Design review of a nanobody against a Streptomyces Mur ligase domain-containing protein

The target was a Mur ligase domain-containing protein from Streptomyces, possibly a single domain of it. The site comprised a short helix, a neighbouring strand and the loops beside them. All structures and changes in binding described here were computed, not measured.

Target sequence: MAETAVPKITPSVLTGGPVDLSRVHFVGLGGMGMLPVARVCAERGFTVSGSDTQTSEGLEVLAGLGVTVHVGHGAAQVPPNTSAVVFTYAVGEDNPEICEARRRGVAVVHRSAVLDVLKCSPPIDTLMSALV

Starting nanobody: QVQLQESGGGLVQAGGSLRLSCAASGRGSDFLLMGWFRQAPGKEREFVTAISRYLGRTNYADSVKGRFTISRDNAKNTAYLQMNSLKPEDTAVYYCAGSRTYNEGDLDIFDYWGQGTQVTVSS

This is the structural model for those sequences.
């Protein structure tokens, strides 16, 4: 089938209006483009969790803001009440957290959709600078 | 495989001091959070203290605040516990612990444990 092309949004996210980010889980949390987004979500009082394959200072900063961070990927790391799972295209479709979100029917959204929800935040360049 | 190895335990008189070390090794041993727990005979293991890898954020159990200090040396991948003003009730096996999960407000997340080192405080 034609699903070998890189889809912009999975079918579970194409049907809706606004994405519920109140309980959001990030796959690839330590990436340069994910850290600032997750930080803004935490600062707005959302319940934030996420995973990455490597430790970093950025993950620790997020943990200090109340984000639950995991080193490594696994289906169990997606909290049971998660309202959305966020990815970048660097994450494969076979990632166990993506698979778990799809199994539960939880929205799987690209990082860019999260940025759209956060559009009243500071410019991306300013936000990226604040994370170092 | 990840290994945590404690050292520095022993017998000390009340009011004395002791310094424990915990060397972590193996792939995945660069934990975001390292800490110490202890278990006295017939009691459940209890949290003592923890420290974060990069910012050095610490937490202490109320029973040890002001007497114990945790630190870490990331170049040696080692955590330390300086125990001062020791009391007989500090007698326990002390376990080093590490976590690949971290939330500053949640300390029930440690998945990696050392073998333990005995600390005995005599009156």
């Amino acid at each position: 089938m034609a699903e070998t092309a890189v889809p912009k949004i999975t079918p579970s996210v194409l049907t809706g209006g606004p994405v519920d980010l109140s309980r959001v889980h990030f796959v690839g949390l330590g990436g340069m483009g994910m850290l600032p987004v997750a930080r803004v979500c935490a600062e707005r009082g959302f319940t934030v969790s996420g995973s990455d394959t490597q430790t970093s200072e950025g993950l620790e900063v997020l943990a200090g803001l109340g984000v639950t961070v995991h080193v490594g990927h696994g289906a169990a790391q997606v909290p049971p009440n998660t309202s959305a799972v966020v990815f970048t295209y660097a994450v494969g479709e076979d990632n166990p957290e993506i698979c778990e979100a799809r199994r539960r029917g939880v929205a799987v959204v690209h990082r860019s959709a999260v940025l759209d929800v956060l559009k009243c935040s500071p410019p991306i360049d300013t936000l990226m600078s604040a994370l170092v | 495989q990840v290994q945590l190895q404690e050292s520095g335990g022993g017998l000390v008189q009340a009011g004395g001091s002791l310094r424990l070390s915990c060397a972590a090794s193996g792939r995945g041993s660069d934990f975001l959070l390292m800490g110490w727990f202890r278990q006295a005979p017939g009691k459940e293991r209890e949290f003592v203290t923890a420290i974060s890898r990069y910012l050095g954020r610490t937490n202490y159990a109320d029973s040890v605040k002001g007497r114990f200090t945790i630190s870490r040396d990331n170049a040696k991948n080692t955590a330390y516990l300086q125990m001062n003003s020791l009391k007989p009730e500090d007698t326990a096996v002390y376990y080093c612990a590490g976590s690949r999960t971290y939330n500053e407000g949640d300390l029930d997340i440690f998945d990696y444990w050392g073998q333990g080192t005995q600390v005995t405080v005599s009156s």

Numbering is sequential along each chain and follows no antibody scheme. In the starting model, the nanobody's CDR2 gathered around target Glu60 on the helix, hydrogen bonding to it through Ser52 and the backbones of Arg53, Tyr54 and Leu55. CDR3, from Arg100 to Glu104, ran along the target strand from Val71 back to Ala63 at the helix end. Leu32 in CDR1 rested against target Thr55 and Val71. All substitutions were made in the nanobody.

The first variant, Leu55 to Gln with Thr101 to Asp, greatly reduced predicted target engagement relative to the starting design. Leu55 had lain against target Glu57, Glu60 and Val61, while Thr101 had hydrogen bonded to target His70. No reliable pose emerged, so the new contacts were unknown. Putting a polar side chain against the helix and a charge beside the strand could each have contributed.

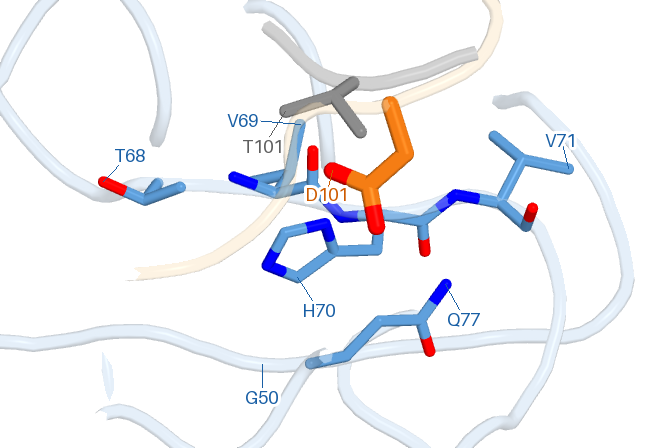
Thr101 to Asp, laid onto the earlier pose near target Thr68, Val69 and His70, with the old side chain gray, the new one orange and target residues blue. These views use one predicted model apiece and draw its polar contacts as dashes; the text goes by what most predictions agree on, which may be fewer bonds.

For Leu55 to Ile with Tyr102 to Asn, the computed call was far worse. Tyr102 had linked the two halves of the site, leaning on target Glu60 and Ala63 while its backbone paired with target Val69. The variant could not be placed with confidence. Removing the aromatic ring was chemically the larger change, although this pair alone could not assign the blame.

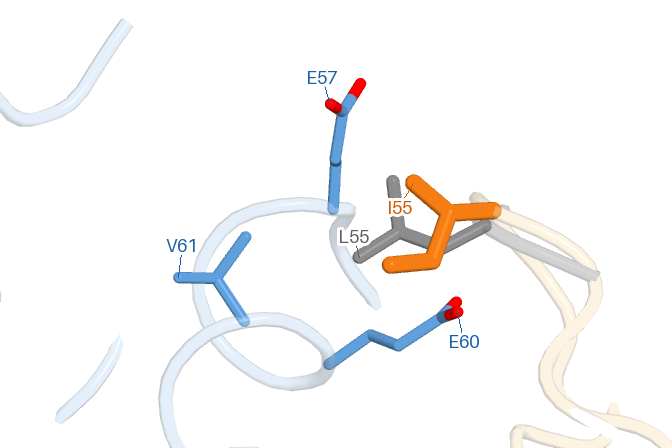
Leu55 to Ile, laid onto the earlier pose beside target Glu57, Glu60 and Val61.

With Leu32 to Phe and Asn103 to Gly applied, binding was predicted to be reduced. Phe32 reached further than leucine, adding target Leu59, Glu60 and Val69 to its contacts. Glycine, however, gave up the hydrogen bonds from Asn103 to target Gly66 and Thr68. Backbone bonds from Arg53 to target Glu60 and from Glu104 to target Ala63 also disappeared, suggesting that both loops sat less well.

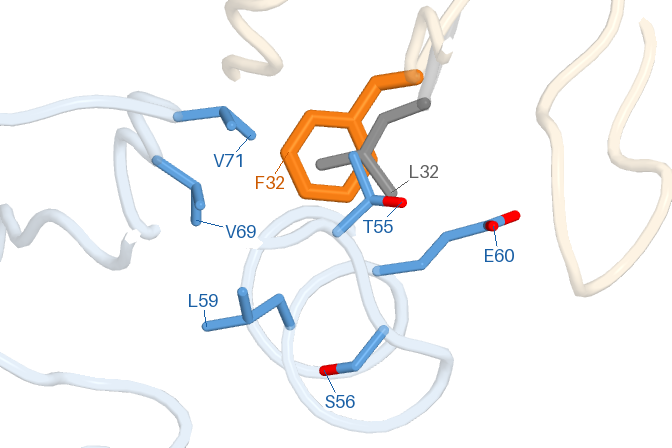
Leu32 to Phe among target Thr55, Leu59, Glu60, Val69 and Val71.

Pairing Leu32 to Phe with Ser52 to Gly seemed to hurt modelled binding. The ring made the same broad contacts, but Gly52 could not replace the serine's hydrogen bond to target Glu60. Arg100 and Asn103 also each lost a bond to the target backbone. Phe32 may have displaced CDR3 in both variants, though it was never tested alone.

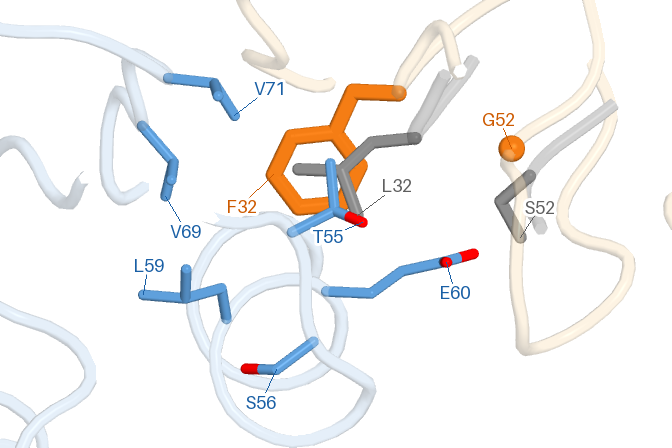
Leu32 to Phe and Ser52 to Gly near target Thr55, Glu60 and Val71.

Thr101 to Gly with Asn103 to Tyr was predicted to be strongly affinity-reducing. The original side chains had hydrogen bonded to target His70, Thr68 and Gly66, and no dependable pose was found without them. Glycine has no side chain to offer, and tyrosine was plausibly too long to reproduce the bonds of a short amide.

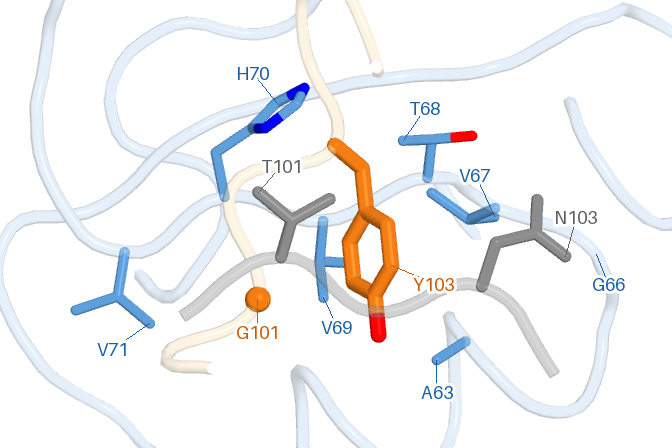
Thr101 to Gly and Asn103 to Tyr, laid onto the earlier pose along target Gly66 to Val71.

Against the starting design, Ser52 to Met with Arg53 to Phe was computed to be far weaker. Both original residues had hydrogen bonded to target Glu60, Arg53 through its backbone. The variant's placement was uncertain, but methionine lacks the serine hydroxyl, and the added bulk may have crowded the glutamate.

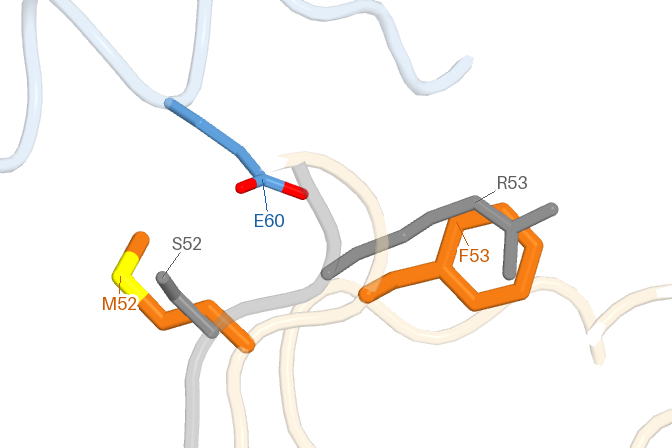
Ser52 to Met and Arg53 to Phe beside target Glu60.

Ser29 to Ala with Glu104 to Val improved predicted target engagement. Position 29 in CDR1 made no lasting contact before or after. Val104 kept the backbone bond to target Ala63 and the contact with target Gly64, and now also nestled against Ala63. A compact nonpolar side chain probably suited this helix end better than a carboxylate, though an indirect contribution from Ala29 remained possible. Both substitutions were carried forward in the new best design so far.

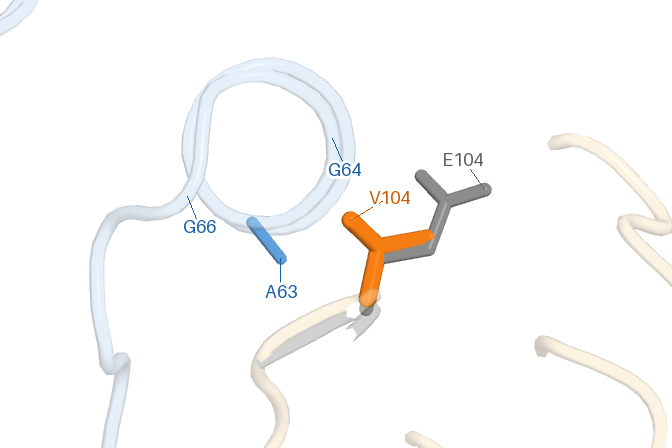
Glu104 to Val near target Ala63, Gly64 and Gly66.

The prediction for Tyr102 to Phe with Val104 to Leu was far worse than for the best design so far. Phe102 retained the tyrosine's contacts, whereas Leu104 lost both the packing and the backbone bond with target Ala63. Leu55 also parted from target Val61, Asn103 stopped resting on target Gly66, and nanobody Arg57 lost a hydrogen bond to the backbone of target Glu60. The longer leucine may have fitted poorly, but the missing hydroxyl could also have mattered.

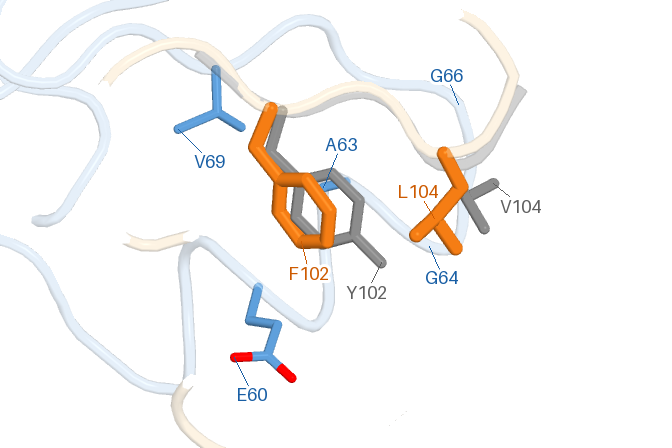
Tyr102 to Phe and Val104 to Leu near target Glu60, Ala63, Gly64 and Val69.

With Asn103 to Thr and Val104 to Asp in place, binding was expected to fall sharply. Thr103 still hydrogen bonded to target Thr68 but no longer reached target Gly66 or Val67. Asp104 touched only target Gly64, and Leu55 lost target Val61. This was consistent with a preference for asparagine's reach at 103 and a small uncharged group at 104.

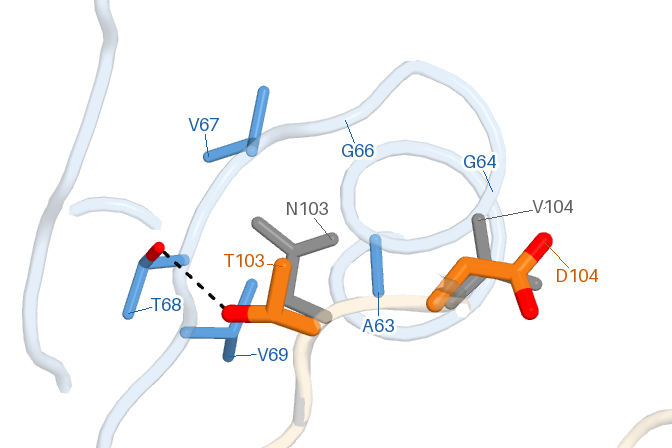
Asn103 to Thr and Val104 to Asp near target Ala63, Gly64, Gly66 and Thr68.

Leu32 to Val with Leu55 to Trp appeared to hurt predicted binding badly. The shorter Val32 kept target Thr55 but lost Val71, while Trp55 kept target Glu60 and Val61 but lost Glu57. Tyr102 gained a hydrogen bond to target Glu60 and contact with Val69, yet Asn103 came away from target Gly66 and Val67. The altered side-chain sizes may have shifted the whole interface.

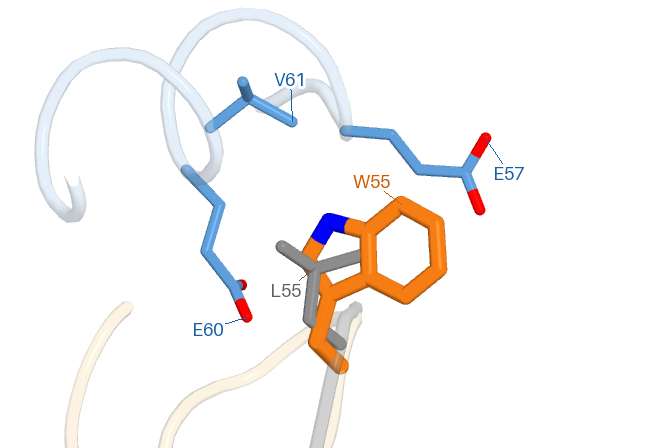
Leu55 to Trp beside target Glu57, Glu60 and Val61.

Asp30 to Ser with Arg57 to Ile was modelled as strongly affinity-reducing. Position 30 only grazed target Thr55 in either form. Arg57 had donated a hydrogen bond to the backbone of target Glu60, whereas Ile57 made no persistent contact. Losing that bond, along with a positive charge near an acidic helix, was the likelier explanation, although the two substitutions were not separated.

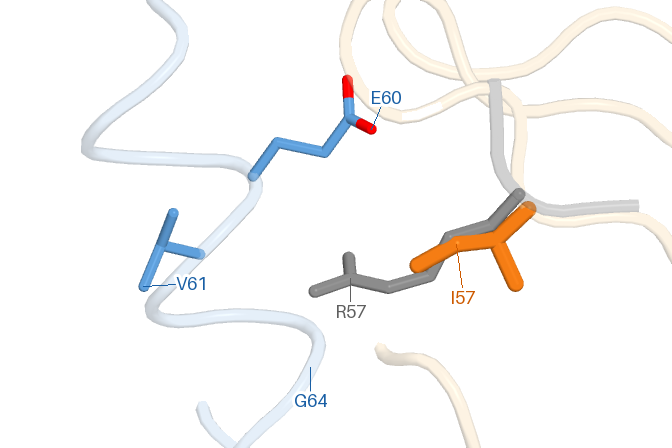
Arg57 to Ile near target Glu60, Val61 and Gly64.

Compared with the best design so far, Tyr54 to Met with Leu55 to Ile was predicted to bind more strongly. Met54 gave up the tyrosine's hydrogen bonds to target Thr55 but still covered target Thr55, Ser56, Glu57 and Glu60. Ile55 kept the leucine's contacts, and both backbones stayed bonded to target Glu60. Nearby, Leu32 gained contact with target Val69 and His70, and Arg53 with target Thr55, suggesting a closer overall fit. Both substitutions were carried forward. The tolerance of Ile55 here also pointed to Asn102 as the probable liability in the second variant.

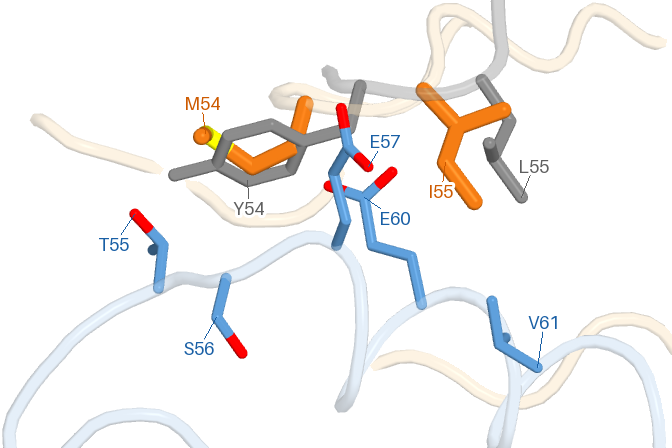
Tyr54 to Met and Leu55 to Ile against target Thr55, Ser56, Glu57, Glu60 and Val61.

Met54 to Lys with Arg57 to Tyr reduced computed engagement relative to the new best design so far. Lys54 touched the same residues as methionine and gained no hydrogen bond from the nearby target glutamates. Tyr57 leaned on target Glu60 but lacked the arginine's bond to its backbone, a possible source of the loss. Ser52 gained packing against target Glu60, while Ile55 lost target Val61.

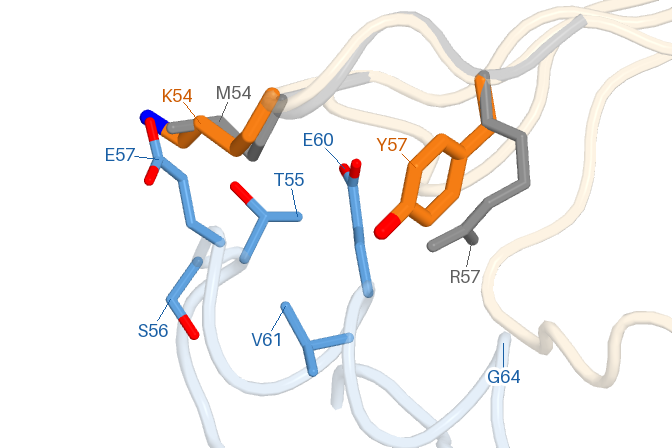
Met54 to Lys and Arg57 to Tyr near target Thr55, Glu57, Glu60 and Val61.

For Arg100 to Met with Tyr102 to Asn, the predicted result was far worse. Met100 preserved backbone pairing with target Val71 but lost the arginine's additional bond to it. Asn102 left target Glu60 and bonded to the backbones of target Val67 and Val69. Asp30 and Thr101 gained hydrogen bonds too, but Leu32 lost target Thr55, His70 and Val71. The new polar contacts apparently did not make up for the lost packing.

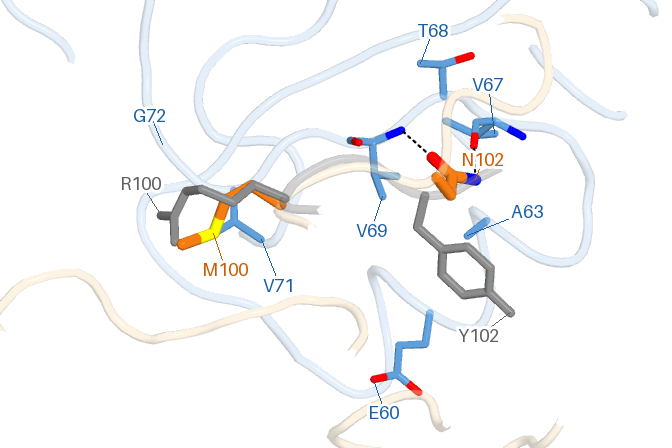
Arg100 to Met and Tyr102 to Asn near target Glu60, Ala63, Val69 and Val71.

With Ile55 to Lys and Arg57 to Phe applied, expected binding was greatly reduced. Lys55 retained its backbone bond to target Glu60 but no longer packed against it, and Phe57 touched that glutamate without hydrogen bonding. Every variant that replaced Arg57 had now lost this bond and fared worse, though always alongside another substitution. Moving the positive charge to position 55 did not appear to compensate.

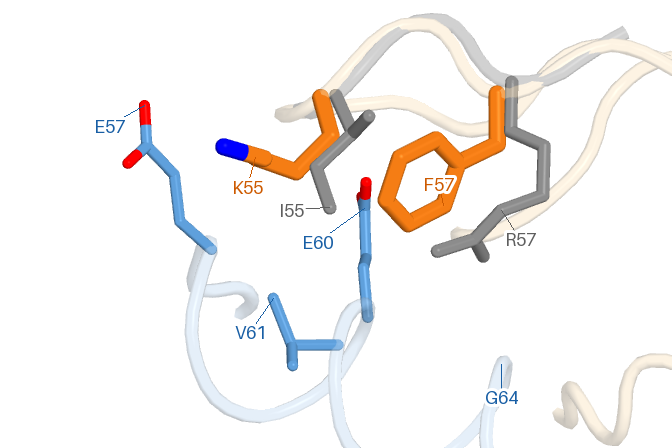
Ile55 to Lys and Arg57 to Phe near target Glu57, Glu60, Val61 and Gly64.

Ile55 to Gln with Tyr102 to Ile seemed to hurt computed binding severely, and the model settled on no trustworthy pose. Both original residues had pressed on the target helix, Ile55 at Glu57, Glu60 and Val61, and Tyr102 at Glu60 and Ala63. A polar amide and a short branched side chain were presumably poor replacements for those surfaces.

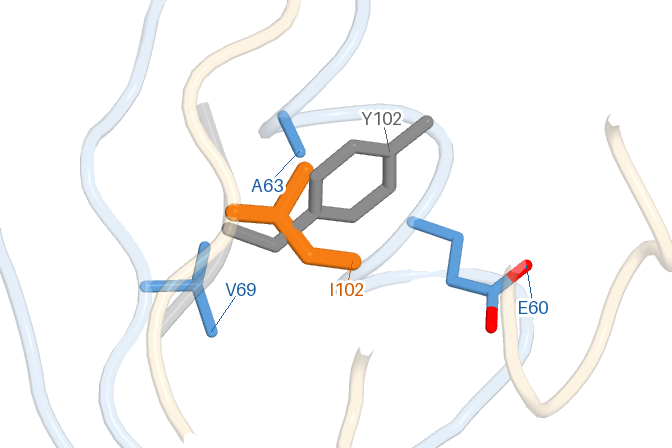
Tyr102 to Ile, laid onto the earlier pose near target Glu60, Ala63 and Val69.

Ser52 to Arg with Arg53 to Lys was predicted to lower affinity greatly. Ser52 had hydrogen bonded to target Glu60, while Arg53 had bonded to both target Thr55 and Glu60. No reliable pose showed what replaced these contacts. Arginine complements glutamate in charge but, like methionine earlier, may have been too large for position 52.

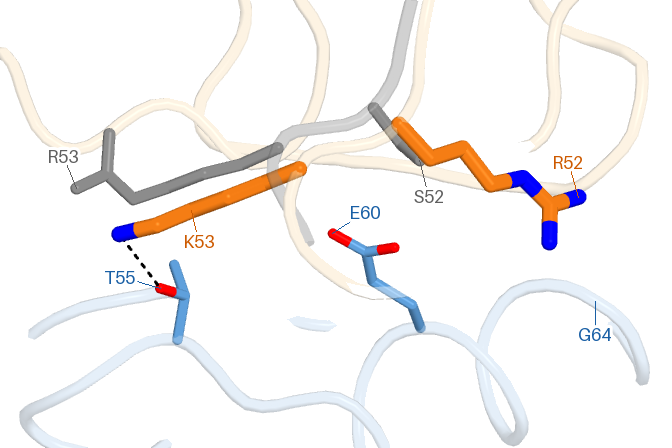
Ser52 to Arg and Arg53 to Lys near target Thr55, Glu60 and Gly64.

The best design overall carried Ser29 to Ala, Tyr54 to Met, Leu55 to Ile and Glu104 to Val. It was predicted to bind far better than the starting nanobody, and its interface was modelled with confidence.

Final nanobody: QVQLQESGGGLVQAGGSLRLSCAASGRGADFLLMGWFRQAPGKEREFVTAISRMIGRTNYADSVKGRFTISRDNAKNTAYLQMNSLKPEDTAVYYCAGSRTYNVGDLDIFDYWGQGTQVTVSS

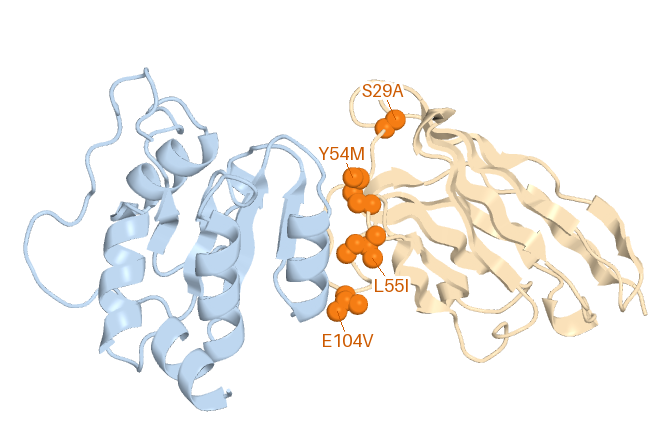
The whole final complex, with the target pale blue, the nanobody pale orange and the side chains that differ from the start as orange spheres.

The predictions favored a binder that surrounded target Glu60 with hydrogen bonds and paired its CDR3 backbone with target Ala63, Val69 and Val71. In CDR2, that meant a small hydroxyl at 52, arginines at 53 and 57, and medium-sized nonpolar side chains, methionine and isoleucine, at 54 and 55. In CDR3, it meant Arg100 for its extra bond to the strand, short polar Thr101 and Asn103 facing target His70 and Thr68, aromatic Tyr102 bridging helix and strand, and compact Val104 at the helix end. Leucine at 32 covered the gap between target Thr55 and Val71.

Because substitutions came in pairs, these single-position preferences remain inferences. The predictions disfavored variants with glycine or a bulky residue at 52, a polar or very large residue at 55, no arginine at 57, no ring at 102, or an acid or leucine at 104. They also disfavored giving up the side-chain hydrogen bonds along the strand, and extra contacts in one place brought no net gain when the rest of the interface loosened.